# Fitting a nanobody to an acidic helix and its greasy neighbors

How do you grip a surface where carboxylates sit right beside hydrophobic side chains? A binder has to cover the greasy parts without stripping water from charges it cannot pair. That is the problem on this Roadblock/LAMTOR2 domain-containing protein from Nocardia, where an acidic helix runs alongside nonpolar strand residues.

Target sequence: MVAWRETASDLAQSDLDGLLDEALTVAEQRLTEHGQLVPFGLVVDRKGTTQLITAEAAGATQSLALGTAAIGAMRSRIRAAALVVDVRLPDTGGDGVEVFLEHAEGIALTVLEPYRLEGENLSVSPLEASTAQRRIWR

Starting nanobody: QVQLQESGGGLVEAGGSLRLSCLGSGLISSLNAVGWFRQAPGKEREFVASIRWRSGLLNYADSVKGRFTISRDNAKNTVYLQMSSLKPEDTAVYYCAGRPGILLTVWGQGTQVTVSS

Folding the sequences together gives this model.
């Protein structure tokens, strides 16, 4: 997991660390307030400003596909992106917030935050991360 | 880089209370999360409590729910662990920990808490 930092610029590390923090902040707030998480995206433009990307569709898979396409159409104007989705965890039967992260410098990661939501009480478990295939910057 | 320094440990009788402090040498608000872990002799370090800085999400180990409270004071660049209804099994070295980025952790030096019966 630390290997990606060995080849990443300071800017890419800062962008991806900040994107993850923002993604989890939004996801945790939505889970707490609404009891569920609809897929969403975040992008960092070339000036370093983070923006929320929403795409509404009939289901989560279609919403994620629309979000990915919308972000792809922006790739020349942005330098980093995240896609955030609620996933079922087969090992525990529980749920997780899955954050895909990609940087224009050629880095892609997936981060998972396992969670339990009991009524209005959200609790989380330690993050898990792995390298991922690029989806936005070929 | 943020460095973390714990204080407030000591000897206390069962049923008593202590408040631990974690002071940052740099802005503690730059960390994604800050929390407390503990390690008793011969045991692995275990999670106690944490705060996700921006969302405000608090998380507690089952063994301390209802007895321990994590909080922060941004003006003092400090995170606290208020411990009450202490039990001998809470005896451990307590460590403050912070997450500056994806799967990175910075640790304090630890402060000893001893709960006598």
């Amino acid at each position: 997991m630390v290997a990606w930092r060995e080849t990443a610029s300071d800017l890419a590390q800062s962008d991806l660390d900040g994107l993850l923090d923002e993604a989890l902040t939004v996801a945790e707030q939505r889970l707490t307030e609404h009891g569920q998480l609809v897929p969403f995206g975040l992008v960092v433009d070339r000036k370093g400003t983070t923006q929320l990307i929403t795409a509404e569709a009939a289901g989560a898979t279609q919403s994620l596909a629309l979000g990915t396409a919308a972000i792809g159409a922006m790739r020349s104007r942005i330098r980093a992106a995240a896609l955030v989705v609620d996933v079922r965890l087969p090992d525990t039967g529980g749920d997780g917030v899955e954050v895909f992260l990609e940087h224009a410098e050629g880095i892609a990661l997936t981060v998972l935050e396992p969670y339990r939501l009991e009524g209005e009480n959200l609790s989380v478990s330690p993050l898990e991360a792995s390298t991922a295939q690029r989806r936005i910057w070929r | 880089q943020v460095q973390l320094q714990e204080s407030g440990g000591g000897l206390v009788e069962a049923g008593g209370s202590l408040r631990l402090s974690c002071l940052g040498s740099g802005l503690i608000s730059s960390l994604n999360a800050v929390g407390w872990f503990r390690q008793a002799p011969g045991k692995e370090r275990e999670f106690v409590a944490s705060i996700r800085w921006r969302s405000g999400l608090l998380n507690y180990a089952d063994s301390v729910k209802g007895r321990f409270t994590i909080s922060r004071d941004n003006a003092k660049n400090t995170v606290y662990l208020q411990m009450s209804s202490l039990k001998p099994e809470d005896t451990a070295v307590y460590y403050c920990a912070g997450r500056p980025g994806i799967l990175l952790t910075v640790w304090g030096q630890g402060t000893q808490v001893t709960v006598s019966s």

Numbering is sequential along each chain, not an antibody scheme. All structures and binding effects here are model predictions, and experiments might show something different.

At the start, the binder's CDR2 residues R52 and R54 form salt bridges to the target helix, with CDR1's N32 alongside and L57 reaching the strands. In CDR3, I102 and L103 lie against a mostly hydrophobic patch. Each mutant is built on the running best and compared with it.

## CDR1 and CDR2 along the helix

The first mutant combines N32→Y, R54→K and L58→T, and predicted affinity is far lower. Originally N32 rests on target D21, R54 pairs with target D21 and E22, and L58 only grazes target L122. The mutant has no reliable pose, so new contacts cannot be read. Tyrosine may crowd the helix, but no change is tested alone.

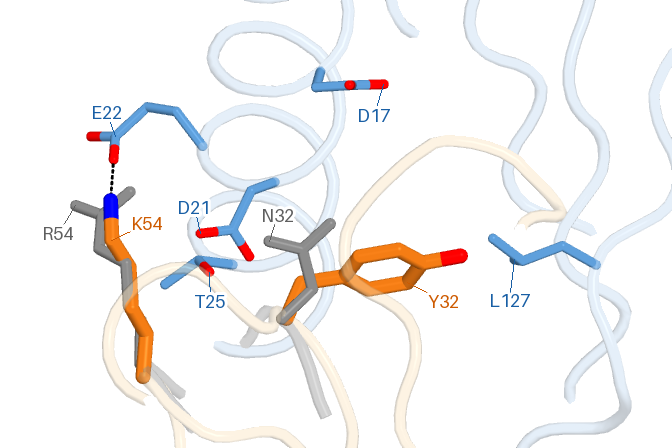
R54→K and N32→Y near target D17, D21, E22 and T25, with old side chains gray, new ones orange and target residues blue. These views use one predicted model apiece and draw its polar contacts as dashes; the text goes by what most predictions agree on, which may be fewer bonds.

Together, L31→I, N32→Q and P100→A are expected to enhance affinity. Q32 keeps the contact with target D21 and adds a hydrogen bond to the backbone of target D17, plausibly because its amide reaches one carbon farther. Position 31 makes no lasting contact either way, and A100 in CDR3 just brushes D17. The hydrogen bond is an appealing explanation, though unproven. All three changes carry forward.

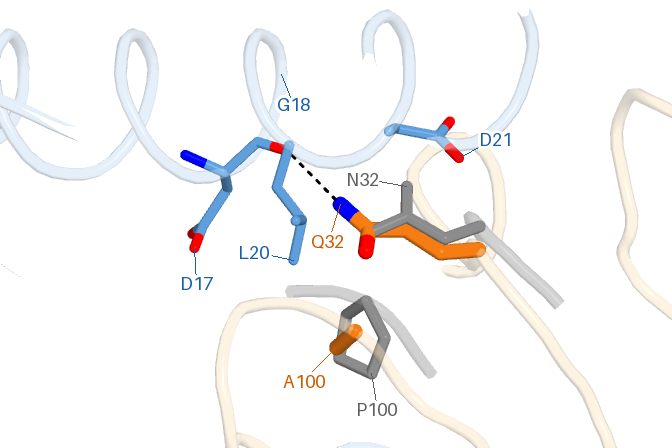
N32→Q and P100→A beside target D17, G18, L20 and D21.

Next come R54→K and L57→F, which are predicted to strengthen binding. R54 was pairing with target E22 and touching T25, whereas K54 pairs with both D21 and E22. F57 meets the same target residues as leucine (E28, L122 and V124), perhaps covering them more fully. The binder's R52 also gains a salt bridge to target E113, while its S55 loses a hydrogen bond to target E28. This becomes the running best.

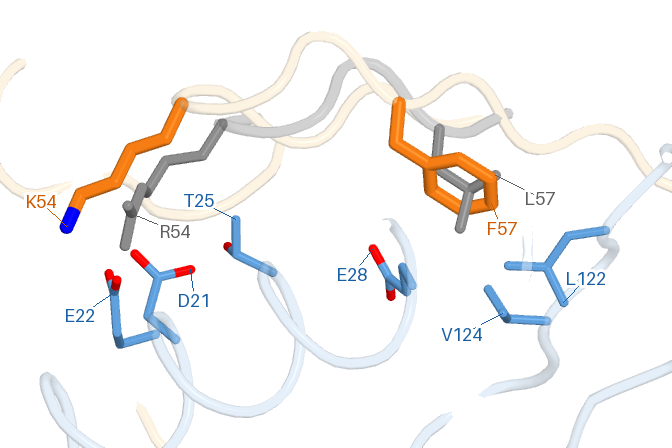
L57→F and R54→K with target D21, E22, T25, E28, L122 and V124.

## The CDR3 tip and the charged center

With I102→W and L103→S, predicted affinity drops sharply. In the running best, I102 nestles among target W4, L16, D17 and L20, its backbone hydrogen bonding to R5 and D17, while L103 covers target M1, L127 and A129. The mutant cannot be placed with confidence. Tryptophan may overfill its space, and serine offers little hydrophobic surface.

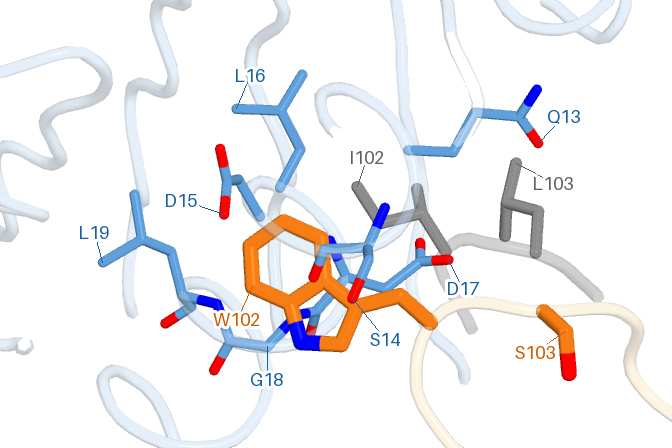
I102→W and L103→S laid onto the earlier design's pose, near target L16, D17, G18 and L19.

Q32→N, R52→P and K54→N are expected to reduce affinity greatly. No dependable pose emerges, but the changes remove the charges that paired with target D21, E22, E28 and E113. Proline could also distort CDR2. Since the starting design accommodates N32, the CDR2 changes are likelier causes.

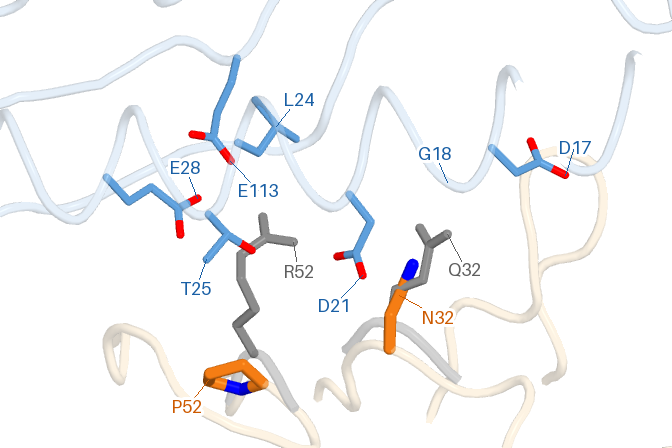
R52→P and Q32→N laid onto the earlier design's pose, with target D17, D21, E28 and E113.

For K54→Y with L103→Y, predicted affinity is much lower. Tyrosine cannot replace K54's salt bridges to target D21 and E22, and at 103 it brings a ring and hydroxyl to the nonpolar spot by target M1 and A129. Either could matter, and the pose is too uncertain to say which.

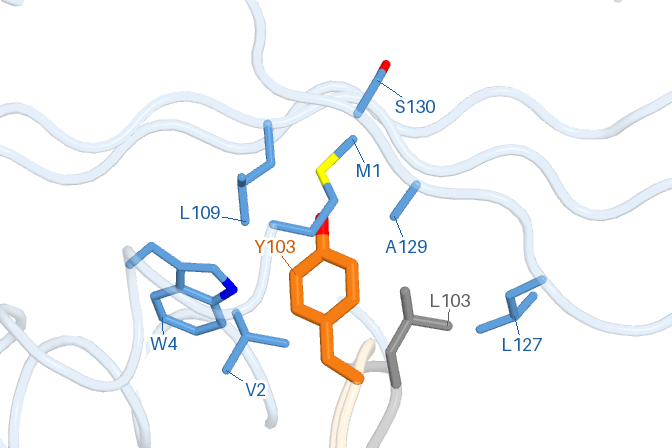
L103→Y near target M1, W4, L109, L127 and A129.

## The CDR3 flanks

Pairing G101→A with L104→F is predicted to weaken binding severely. Beforehand, G101 lightly touches target R5 and D17, and L104 leans on R5. Afterward there is no trustworthy pose. Glycine may permit a backbone turn that alanine resists, or phenylalanine may be too bulky.

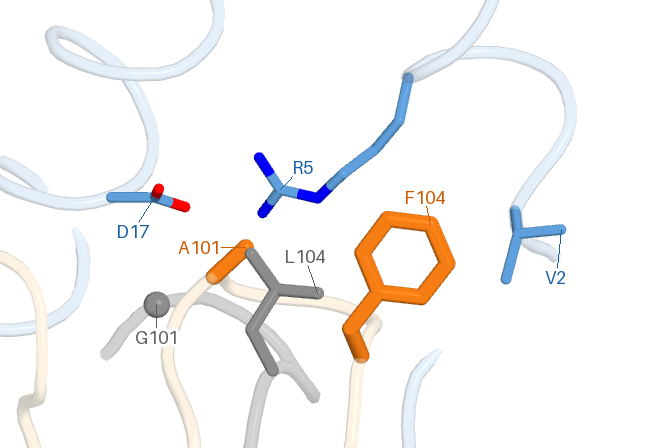
G101→A and L104→F near target V2, R5 and D17.

Predicted affinity is higher with W53→M and L104→D. Neither residue at 53 holds a steady contact. D104 only skims target R5, where leucine lay against it, so there may be charge attraction but no salt bridge appears. The binder's I102 picks up target L109, while K54 loses target D21 and L103 loses target L127. These contacts do not clearly explain the gain. Both changes join the running best.

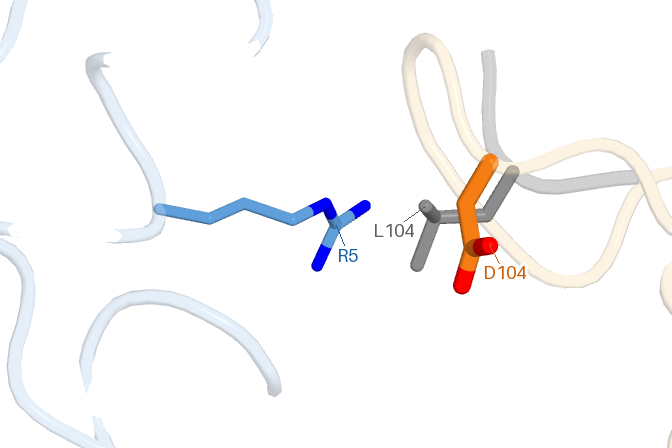
L104→D beside target R5.

R99→Y plus I102→P is expected to reduce affinity substantially. Y99 keeps arginine's contact with target L127 and adds P126. P102 still sits in the hydrophobic patch, trading target L16 for V111, but the backbone hydrogen bonds to target R5 and D17 disappear. Proline has no backbone NH and constrains the loop, which could account for that. Farther away, the binder's K54 loses target E22, and F57 slips off target L122 and V124. New contacts, including those from framework F47, apparently do not compensate.

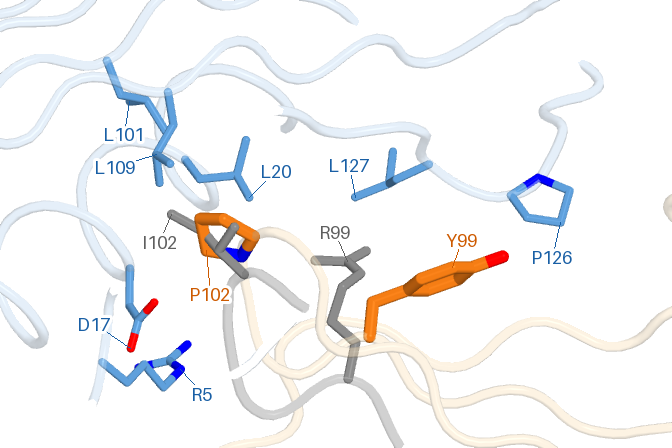
I102→P and R99→Y with target R5, D17, L20, L109, P126 and L127.

## CDR2 from helix to strands

The combination R52→E, K54→R and F57→L gives far lower predicted affinity. It has no credible pose, but R54 and L57 both occur in the starting design, so suspicion falls on E52. It puts a negative charge where arginine paired with target D21, E28 and E113, probably turning attraction into repulsion.

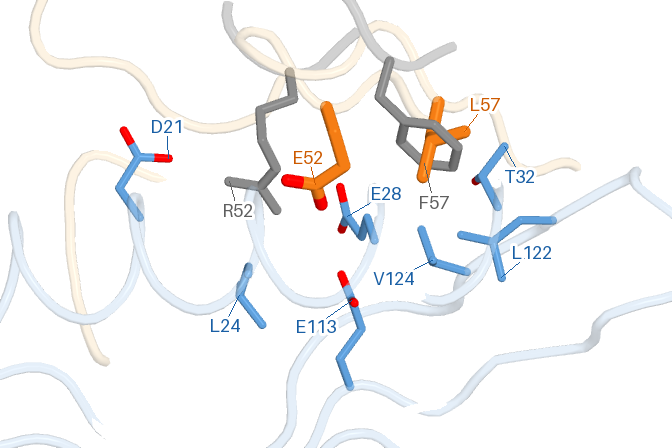
R52→E and F57→L near target D21, E28, E113, L122 and V124.

S55→D, F57→I and L103→F are predicted to weaken binding greatly. S55 hardly touches target T25, but aspartate there would approach an already acidic helix. Isoleucine may cover target L122 and V124 less well than F57, and phenylalanine may not fit L103's place by target M1 and A129. With the pose unresolved, these remain guesses.

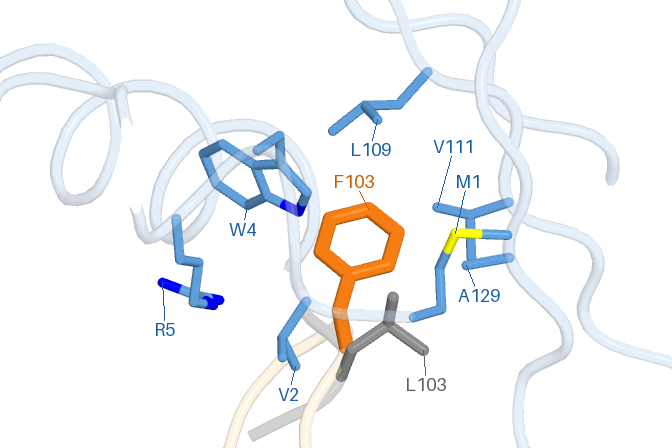
L103→F near target M1, W4, L109, V111 and A129.

## CDR1 and its partners across the site

Predicted affinity falls steeply with Q32→Y and K54→R. Y32 lies against target D17 and D21 but lacks glutamine's hydrogen bond to the D17 backbone. R54 pairs with target D21, where lysine paired with E22 and touched T25, and the binder's R52 also loses that T25 contact. Earlier designs tolerate R54, so the ring against the acidic helix seems the larger problem.

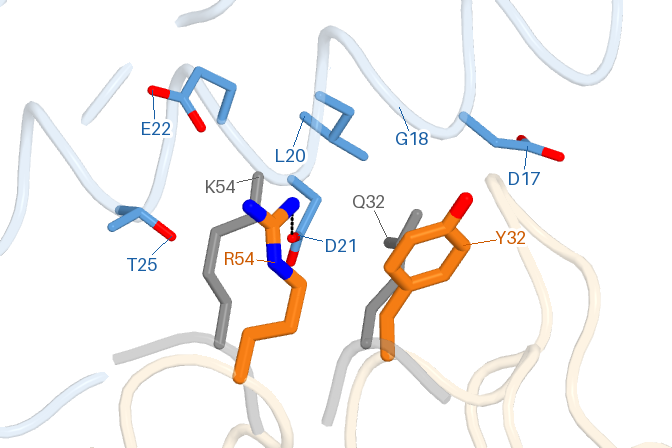
Q32→Y and K54→R with target D17, D21, E22 and T25.

Q32→Y with F57→L is expected to reduce affinity by a wide margin. The model finds no convincing pose. Leucine has already served against target E28, L122 and V124, which again points toward tyrosine replacing the hydrogen-bonding Q32, although the smaller side chain at 57 may contribute.

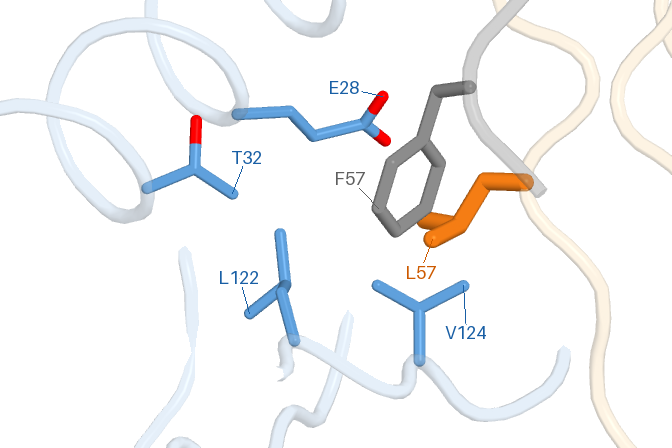
F57→L near target E28, T32, L122 and V124.

For Q32→Y, F57→W and N59→S, predicted affinity is far lower. Besides replacing Q32, this enlarges the ring beside target L122 and shortens the side chain that hydrogen bonds to the backbone of target V124. The pose is unreliable, and with Y32 present we learn little about W57 or S59 individually.

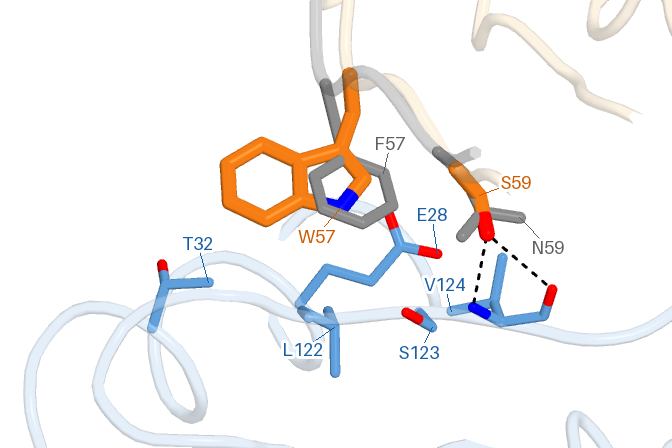
F57→W and N59→S near target E28, L122, S123 and V124.

Combining R52→A and L103→I is predicted to weaken binding drastically. Alanine can neither pair with target D21, E28 and E113 nor stretch along L24 and T25 as arginine does. Isoleucine branches closer to the backbone and might fit differently against target M1 and A129. No firm pose results, but losing R52 looks the more serious.

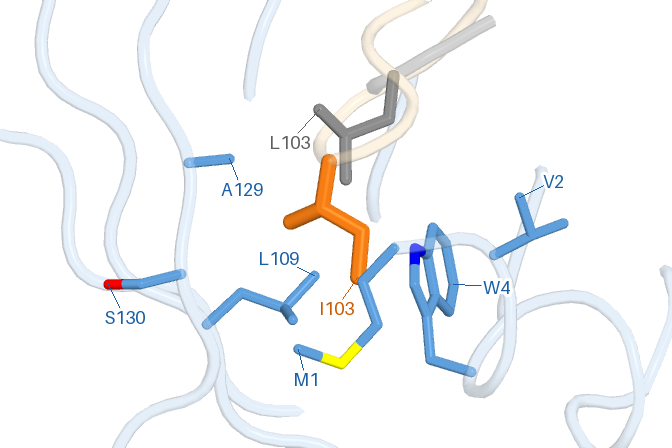
L103→I near target M1, W4, L109 and A129.

Q32→L, S55→F and D104→S leave predicted affinity much lower. Leucine cannot make Q32's hydrogen bond to target D17, phenylalanine adds bulk near target T25, and serine removes the negative charge near target R5. Without a well-defined pose, their effects cannot be separated.

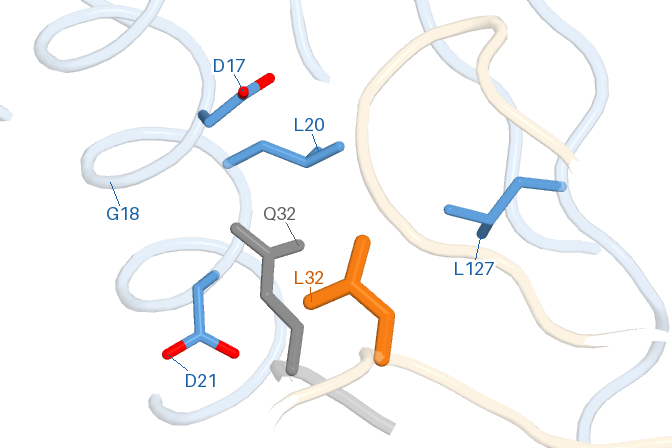
Q32→L near target D17, G18, L20 and D21.

## The whole interface

The best design overall carries L31→I, N32→Q, W53→M, R54→K, L57→F, P100→A and L104→D. Its predicted affinity is far higher than the start's, and its interface is modelled with confidence.

Final nanobody: QVQLQESGGGLVEAGGSLRLSCLGSGLISSIQAVGWFRQAPGKEREFVASIRMKSGFLNYADSVKGRFTISRDNAKNTVYLQMSSLKPEDTAVYYCAGRAGILDTVWGQGTQVTVSS

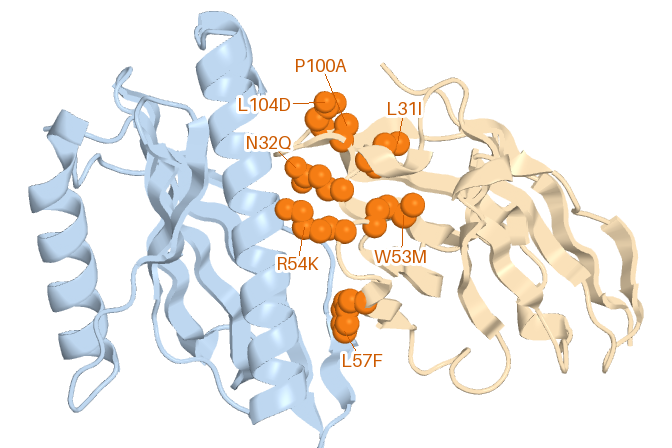
The final complex, with the target pale blue, the binder pale orange and side chains that differ from the start as orange spheres.

The predictions favor positive charge facing the target's acids: arginine at binder position 52 for D21, E28 and E113, and lysine at 54 for E22. Beside them, they favor glutamine at 32, whose slim amide reaches the backbone of target D17. Toward the strands, binder F57 covers target L122 and V124, and N59 hydrogen bonds to the V124 backbone. Framework D62 pairs with target R116, although the binder's K65 brings a like charge close by.

In CDR3, the predictions favor medium-sized aliphatic side chains: I102 against target W4, L16, L20 and L109, with its backbone free to hydrogen bond, and L103 against target M1 and A129. Binder R99 rests on target L127, and position 104 accepts aspartate near target R5.

They disfavor removing or reversing the CDR2 charges, tyrosine or leucine at 32, proline or tryptophan at 102, and aromatic rings or serine at 103. Every mutant carries several changes, so these preferences are inferences from combinations.